# Reshaping a minibinder against UPF0102 protein BN977_05528

The surface this binder covers is an exposed strand edge and a neighbouring, largely hydrophobic patch formed by strand and helix side chains. It belongs to UPF0102 protein BN977_05528, from Actinomycetota. All structures and binding effects described here are computed predictions, not laboratory measurements.

Target sequence: METWSRAEIGALGERLAVEHLQSLGLRVLQRNWRCRYGELDVIAAEGATVVFVEVKTRTSDAFGGVAQAVSPVKVRRLRRLAGLWLAQQDRSWAGVRIDVIGVRIGRTRVPELAHLRGVG

Starting 70-residue binder: MIVITIEKNSSGSYDVYRAIPRDKDSDDEVIKKFKKRGYKLIKMDDEVLIFVKEIPASDYMSFLENLFVL

Structure prediction before any mutation:
């Protein structure tokens, strides 16, 4: 990563996360949804289940941010944002799930992706 | 790309899956390495090696802190 900004690194990480979700058969409904209380990175459908996906991207060999993203405080915040998004929809969903995807883009040429399914 | 998938199982522990792209020059070394780390090889096809390991819930947060370190 000779010249990439944090924004470019984040965009690559989100792209890799979306490609991963699509390879599993999920359909991406929305990206980067924002409200006055925060944002949701990726919103996708797995059949009748809506999945809210938090994406964390880092360039270092040390990657601690994934554990913080699954803390009870963070999961409660994601649940609240998910509820606000759901309230704006004209449809209902049979299931709701929150996932976290960590992406390491670093010194190796091969990216690594960790998908934590159902953190909350 | 190397993919790690983690999900809680019915016993309350966590299943950790690692999908590693095939590389004929390194496959044997990769299999040996993951076996030493307590993983079981559950799939080998033309494209990927898939390993699984179960970790207890008490180890989950520590595991996440070192997620990309084998």
């Amino acid at each position: 990563m000779e010249t990439w900004s944090r924004a470019e690194i984040g965009a690559l990480g989100e792209r890799l996360a979306v490609e991963h979700l699509q390879s599993l058969g999920l359909r991406v409904l929305q990206r980067n949804w924002r409200c006055r209380y925060g944002e949701l990175d990726v919103i996708a459908a797995e059949g009748a289940t809506v999945v809210f996906v938090e994406v964390k991207t880092r360039t270092s060999d040390a990657f601690g941010g994934v554990a913080q993203a699954v803390s009870p405080v963070k999961v409660r915040r994601l649940r609240r944002l998910a509820g606000l998004w759901l309230a704006q929809q004209d449809r209902s969903w049979a299931g709701v799930r929150i996932d976290v995807i960590g992406v390491r883009i670093g010194r190796t040429r091969v990216p690594e992706l960790a998908h934590l399914r159902g953190v909350g | 790309m190397i993919v790690i998938t983690i999900e809680k199982n019915s016993s309350g522990s966590y299943d950790v899956y690692r999908a590693i792209p095939r590389d004929k020059d390194s496959d044997d070394e990769v299999i040996k390495k993951f076996k030493k780390r307590g993983y079981k090889l559950i799939k080998m096809d033309d494209e990927v090696l898939i390993f699984v390991k179960e970790i207890p819930a008490s180890d989950y947060m520590s595991f996440l802190e070192n997620l990309f370190v084998l």

The binder's first strand pairs with the target's edge, with Ile2, Ile4 and Ile6 making backbone hydrogen bonds to target Pro111, Leu113, His115 and Arg117. Binder Glu7 adds a salt bridge to that arginine. Alongside, Met61 and Leu64 in the binder's second helix, and Leu67 and Phe68 in the following loop, cover the patch. Each round changes the parent, meaning the best design so far, and is judged against it.

## Round 1: Val3Ile and Arg22Ser

This variant's predicted affinity probably stays level with the parent's. In the first strand, Val3 only grazes target His20 and Leu113, while the longer isoleucine rests against His20. Loop position 22 has no lasting target contact with either side chain. The parent stays.

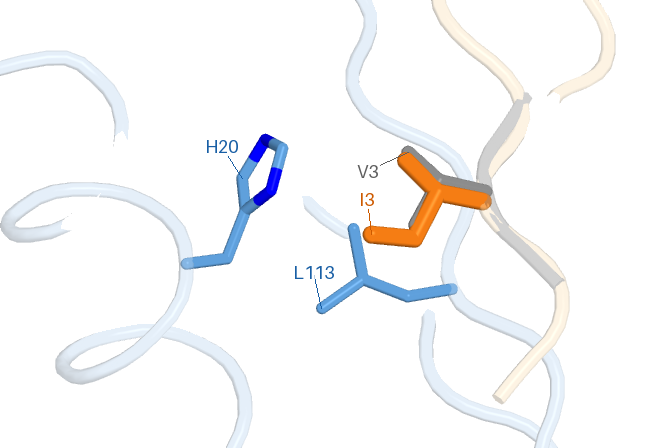
Val3Ile near target His20 and Leu113, with the old side chain in gray, the new one in orange and target residues in blue. Throughout, dashed lines are the polar contacts of just the one model drawn; the text counts only contacts that most of the models share.

## Round 2: Thr5His and Phe68Arg

For this variant, the modelled strength of binding shrinks. His5 keeps threonine's contact with target Arg117 and adds His115. Phe68 lies against target Arg104, Glu112, Leu113 and Ala114, whereas Arg68 meets Ala62 instead. A positive charge may be unwelcome beside target Arg104, though either change could be responsible. Both are dropped.

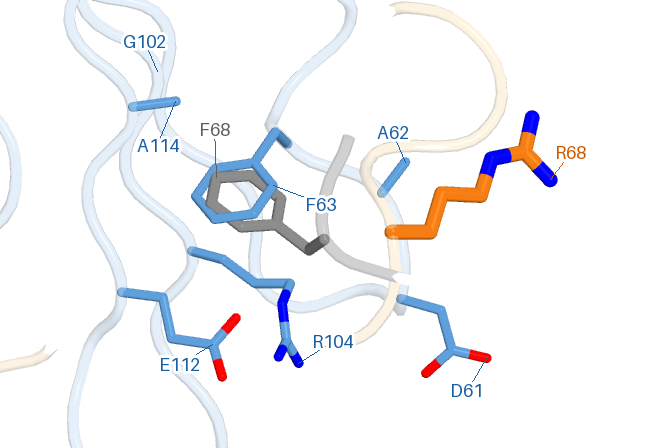
Phe68Arg among target residues including Ala62, Arg104, Glu112 and Ala114.

## Round 3: Met1Tyr and Thr5Leu

Applied to this binder, the pair is predicted to be strongly detrimental to binding. Tyr1 retains methionine's contacts with target Pro111 and Leu113 and also reaches Leu16 and His20. Leu5 trades target Arg117 for His115. The contacts do not explain so large a loss, and the parent stands.

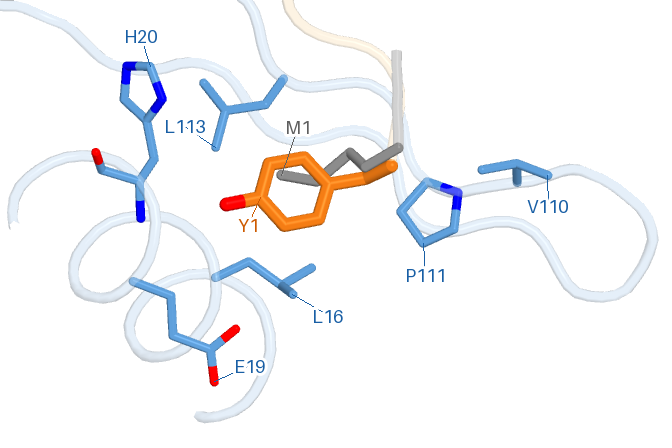
Met1Tyr with target Leu16, His20, Pro111 and Leu113.

## Round 4: Ile6Met and Phe68Asn

The computed affinity probably holds at the parent's level. Met6, hydrophobic and flexible, preserves isoleucine's backbone bonds and its contact with target Leu116. Asn68 gives up all the ring's steady contacts, and binder Leu67 leaves target Ala114, while binder Val3 gains target Leu113. The ring thus seems dispensable in this combination, but neither change is kept.

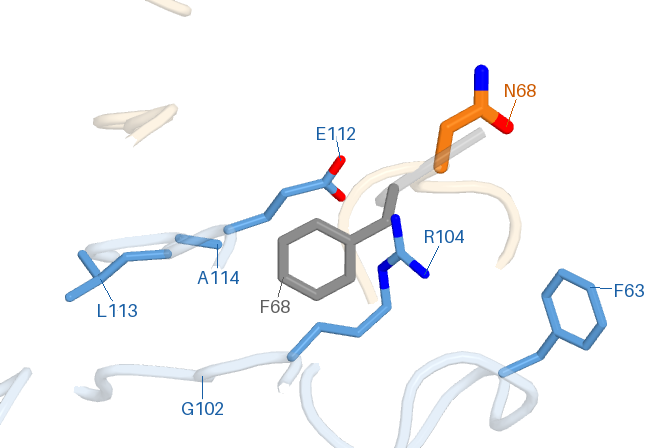
Phe68Asn with target Arg104, Glu112, Leu113 and Ala114.

## Round 5: Ile6Tyr and Glu65Ile

Here the predicted strength of binding shrinks sharply. Tyr6 still bonds to the target backbone and touches target Leu116. In the second helix, Glu65 brushes target Phe63 and Ala67, and Ile65 only Phe63. An aromatic ring may be too bulky at position 6, although the contacts show no clear cause. The variant is discarded.

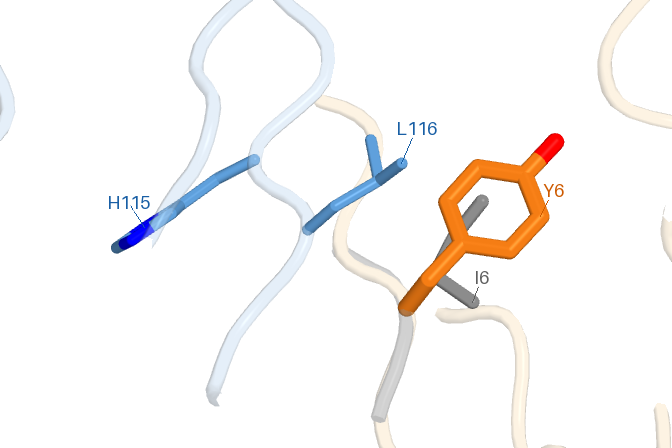
Ile6Tyr beside target His115 and Leu116.

## Round 6: Leu67Val and Phe68Ile

These loop changes are predicted to be roughly neutral for binding. Leu67 sits against target Val66 and Ala114, but the shorter valine only skims Val66. Ile68 replaces the ring's packing with a hydrogen bond from its backbone to target Arg104, and binder Leu64 gains target Val66. The gains may offset the losses, and the parent remains.

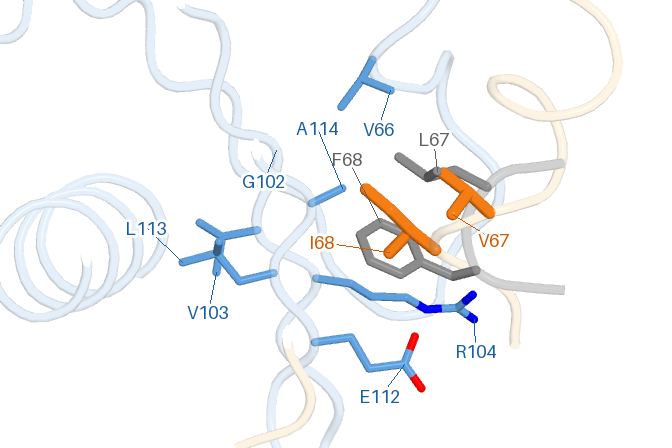
Leu67Val and Phe68Ile near target Val66, Arg104 and Ala114.

## Round 7: Ile6Val and Val30Thr

This variant's modelled affinity probably rises above the parent's. Val6 keeps the backbone bonds to target His115 and Arg117 and the contact with Leu116. Position 30, in the first helix, has no steady target contact before or after, and binder Ile2 loses target Val110. Valine suits strands and may fit more easily here, but the credit cannot be divided. Both changes pass into the new parent.

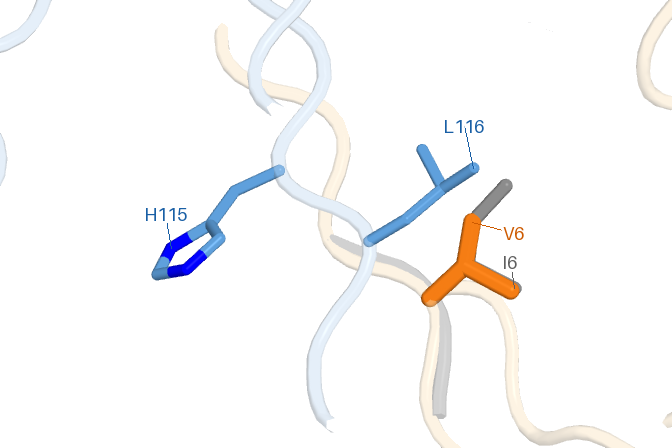
Ile6Val beside target His115 and Leu116.

## Round 8: Val6Ile and Tyr60Val

For this pair, the expected strength of binding falls steeply. Ile6 makes the same contacts as valine. In the second helix, Tyr60 lightly touches target Val70, Leu116 and Val119, and Val60 holds none of them. Binder Ile2 regains target Val110, while binder Leu67 loses target Val66. Since isoleucine served at position 6 in the starting design, losing tyrosine plausibly adds to the cost. Neither change is kept.

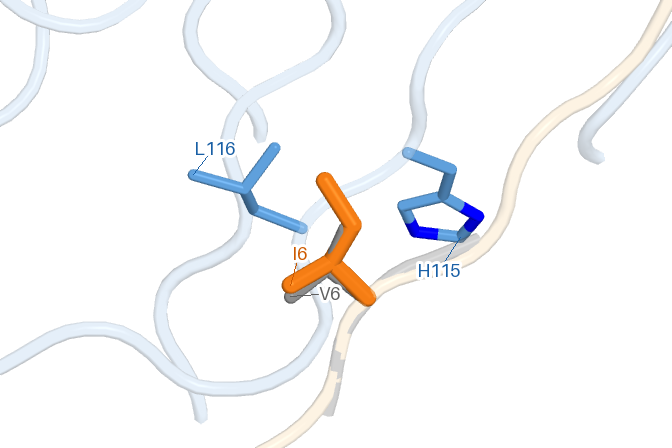
Val6Ile next to target His115 and Leu116.

## Round 9: Val3Phe and Val6Thr

Together, these changes are predicted to be very harmful to binding. Phe3 turns valine's glancing contacts with target His20 and Leu113 into real packing, and Thr6 keeps the existing contacts. Threonine resembles valine in shape but brings a hydroxyl toward the target's nonpolar Leu116, which may be costly, as may the bulk of Phe3. The parent is retained.

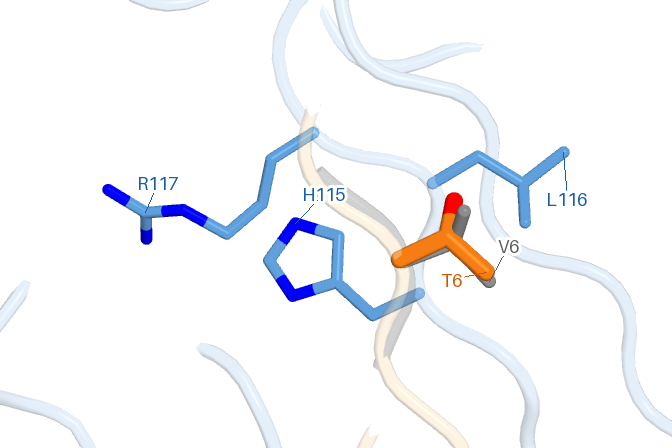
Val6Thr with target His115, Leu116 and Arg117.

## Round 10: Ile2Lys and Leu64Val

The predicted affinity probably climbs above the parent's. Lys2 preserves the backbone pairing and the packing against target Glu112, and its positive charge adds a salt bridge to that residue. Val64 keeps target Ala67 and Leu116 and exchanges Val70 for Val66, while binder Met61 loses target Ala67. Charge pairing, a better seated helix or both could contribute. This variant becomes the parent.

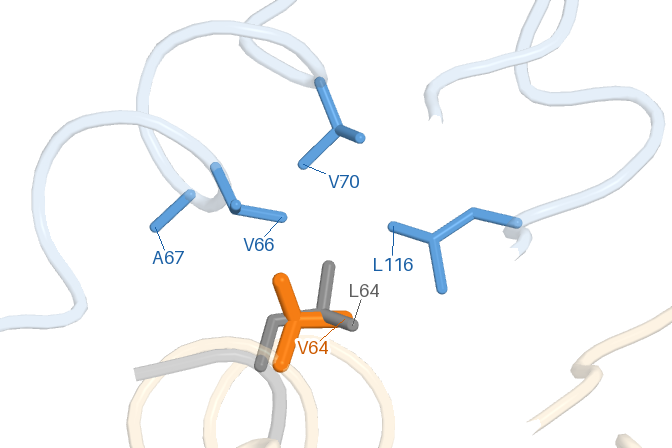
Leu64Val among target Val66, Ala67, Val70 and Leu116.

## Round 11: Ile4Met and Leu67Lys

With these changes, the computed strength of binding declines. Met4 retains isoleucine's backbone bonds and its contact with target Ala114. Leu67 covers target Val66, Ala114 and Leu116, and lysine abandons all three, plausibly because a charge suits that nonpolar surface poorly. Nearby binder residues pick up other contacts, apparently without compensating. Both changes are dropped.

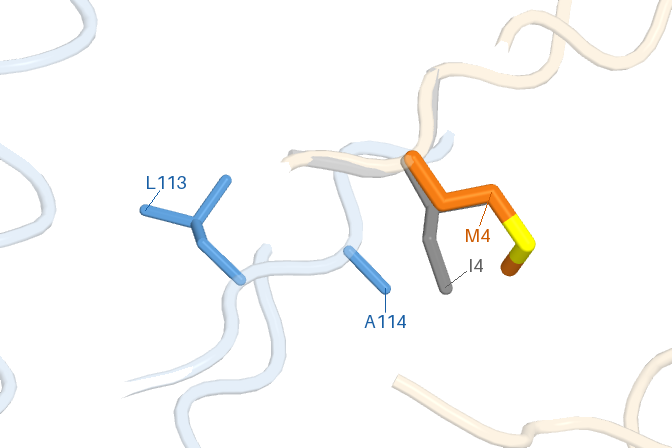
Ile4Met beside target Leu113 and Ala114.

## Round 12: Val6Phe and Glu65Asp

On this parent, the pair is predicted to be highly detrimental to binding. Phe6 keeps the strand pairing and target Leu116, and Asp65, like glutamate, only skims target Phe63 and Ala67. The contacts leave the loss unexplained, but its resemblance to round 5 suggests that position 6 accommodates rings poorly. The parent stays.

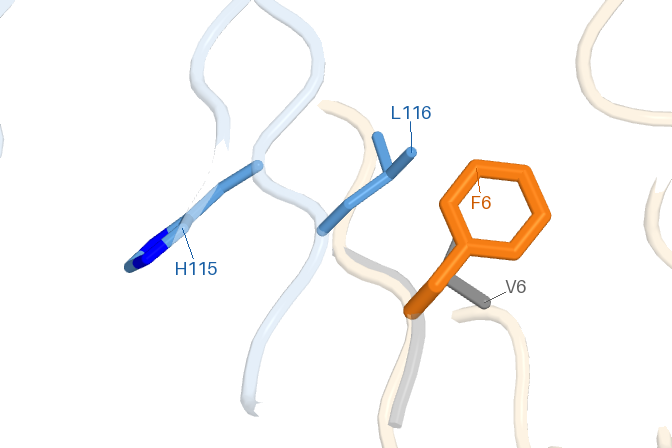
Val6Phe beside target His115 and Leu116.

## Round 13: Met1Glu and Phe68Leu

This variant's modelled affinity probably sinks far below the parent's. Glu1 holds target Leu113 but loses Pro111, and Leu68 leaves the ring's site to graze target Asp61 and Arg104. Because rounds 4 and 6 tolerate losing that ring, suspicion falls partly on the charged side chain at a hydrophobic contact. Neither change is carried forward.

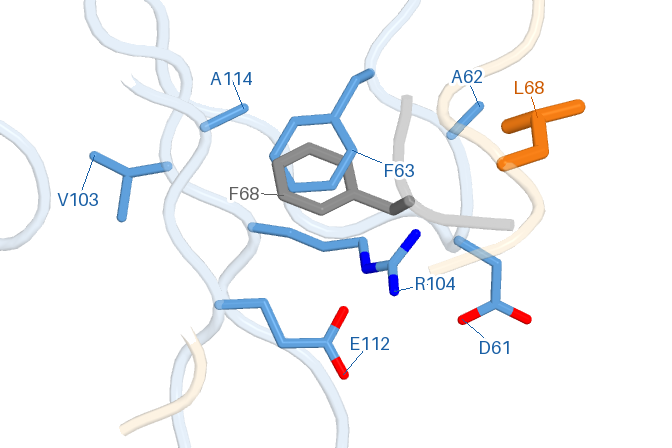
Phe68Leu with target Asp61, Arg104, Glu112 and Ala114.

## Round 14: Lys2Ala and Glu65Val

For this variant, the predicted strength of binding persists. Ala2 loses both packing and salt bridge with target Glu112, along with the backbone bond to Pro111. Val65 settles against target Phe63, which glutamate hardly reaches. Either this hydrophobic contact compensates or the salt bridge matters little. The parent is unchanged.

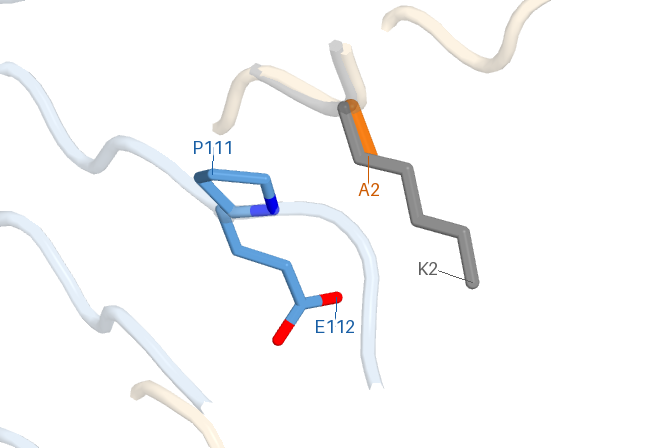
Lys2Ala near target Pro111 and Glu112.

## Round 15: Ile4Val and Tyr60Gln

These changes are expected to weaken binding greatly. Val4 still pairs with target Leu113 and His115 and touches Ala114. Gln60 loses tyrosine's light contacts with target Val70, Leu116 and Val119. The parallel with round 8 points toward Tyr60, though a smaller side chain at position 4 may also cost something. The variant is set aside.

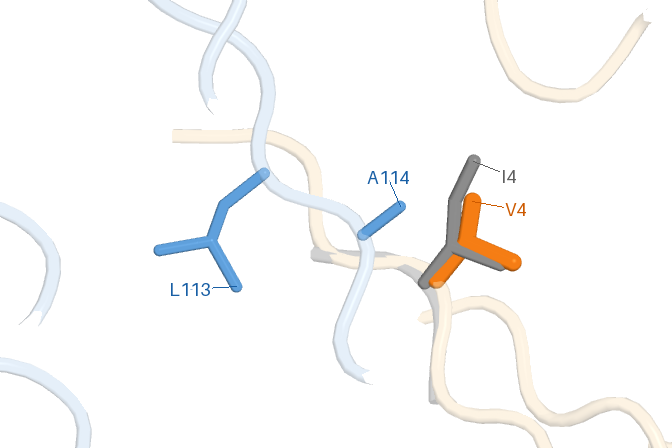
Ile4Val beside target Leu113 and Ala114.

## Round 16: Tyr60Leu and Phe68Gln

The computed affinity probably drops far below the parent's. Leu60 has no stable target contact, and Gln68 swaps the ring's packing for a backbone hydrogen bond to target Arg104, as Ile68 does in the neutral round 6. Three different replacements of Tyr60 now accompany large losses. The tyrosine may shield the interface rim or support the binder's own fold, and the parent stands.

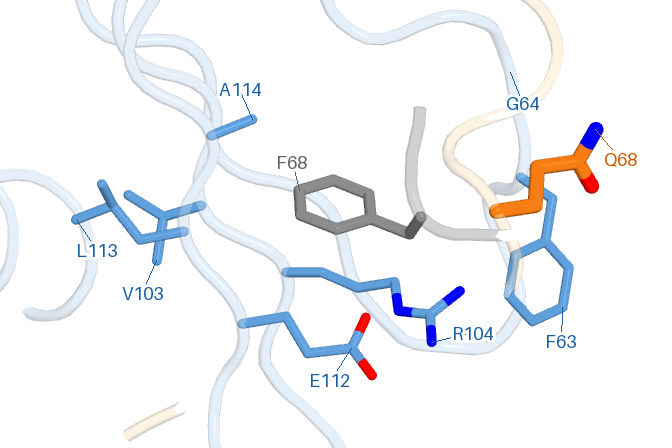
Phe68Gln with target Arg104, Glu112, Leu113 and Ala114.

## Round 17: Glu7Leu and Val69Ala

For this pair, the modelled strength of binding shrinks drastically. In the parent, Glu7 lies against target Arg117 and pairs with its charge, while loop residue Val69 makes no steady contact. The variant cannot be placed reliably on the target, so its contacts are unknown. Leucine's inability to form the salt bridge is a plausible cause. Both changes are discarded.

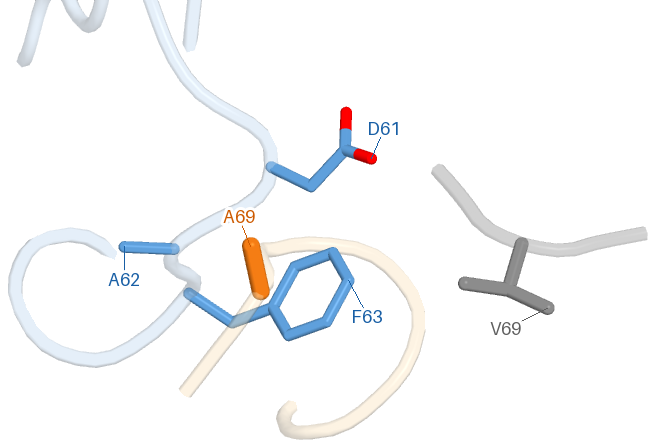
Val69Ala, laid onto the parent's pose, with target Asp61, Ala62 and Phe63.

## Round 18: Val3Ile and Leu67Ile

Applied to this binder, the changes are predicted to be beneficial for binding. Ile3 rests against target His20, which valine only brushes. Ile67 keeps target Ala114 but releases Val66 and Leu116, and binder Glu65 gains target Ala67. Val3Ile is part of a neutral pair in round 1, so the benefit may depend on Ile67 or on the altered background. Both changes are kept.

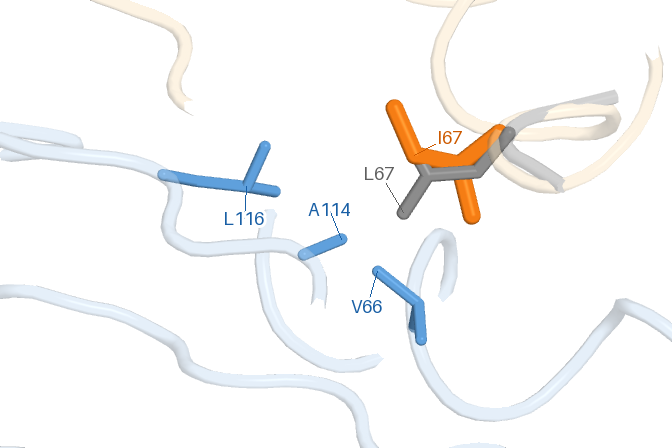
Leu67Ile with target Val66, Ala114 and Leu116.

## The resulting design

The best design is the round 18 variant, which carries Ile2Lys, Val3Ile, Ile6Val, Val30Thr, Leu64Val and Leu67Ile. It is predicted to bind far better than the starting binder, and its interface is modelled with confidence.

Final sequence: MKIITVEKNSSGSYDVYRAIPRDKDSDDETIKKFKKRGYKLIKMDDEVLIFVKEIPASDYMSFVENIFVL

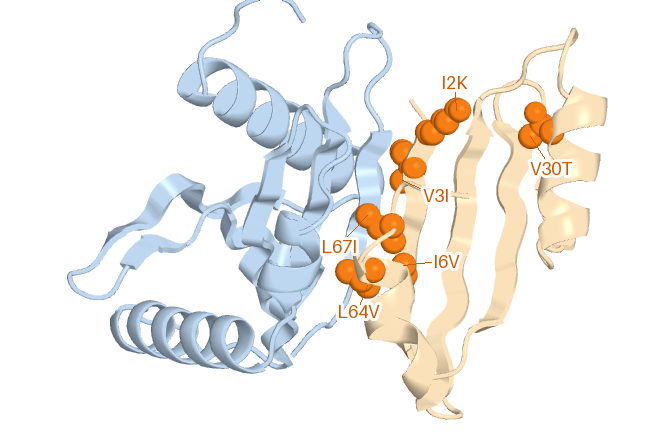
The whole final complex, with the target in pale blue, the binder in pale orange and side chains that differ from the start as orange spheres.

## What this target wants from a binder

The predictions favor a strand that pairs with target Leu113, His115 and Arg117 through binder positions 2, 4 and 6. Since changes come in pairs, individual side-chain preferences are inferences. The favored strand has methionine at 1 against target Pro111 and Leu113, isoleucines at 3 and 4 against His20 and Ala114, a compact valine at 6 against Leu116, and glutamate at 7 opposite Arg117. Lysine at 2 suits target Glu112, but its salt bridge is absent from the final model and appears optional.

Over the hydrophobic patch, the predictions favor binder Met61, Val64 and Ile67, together with Tyr60 despite its faint contacts. Binder Phe68 spreads across target Gly102 to Arg104 and Glu112 to Ala114, and although some variants tolerate its loss, none without it improves on its parent.

The predictions argue against aromatic or polar side chains at binder position 6, charged ones at 1, 67 or 68, and replacing Glu7 or Tyr60. Both variants that replace Thr5 also fare worse. Overall, they favor side chains matched to the local surface in size and polarity over those that simply touch more of it.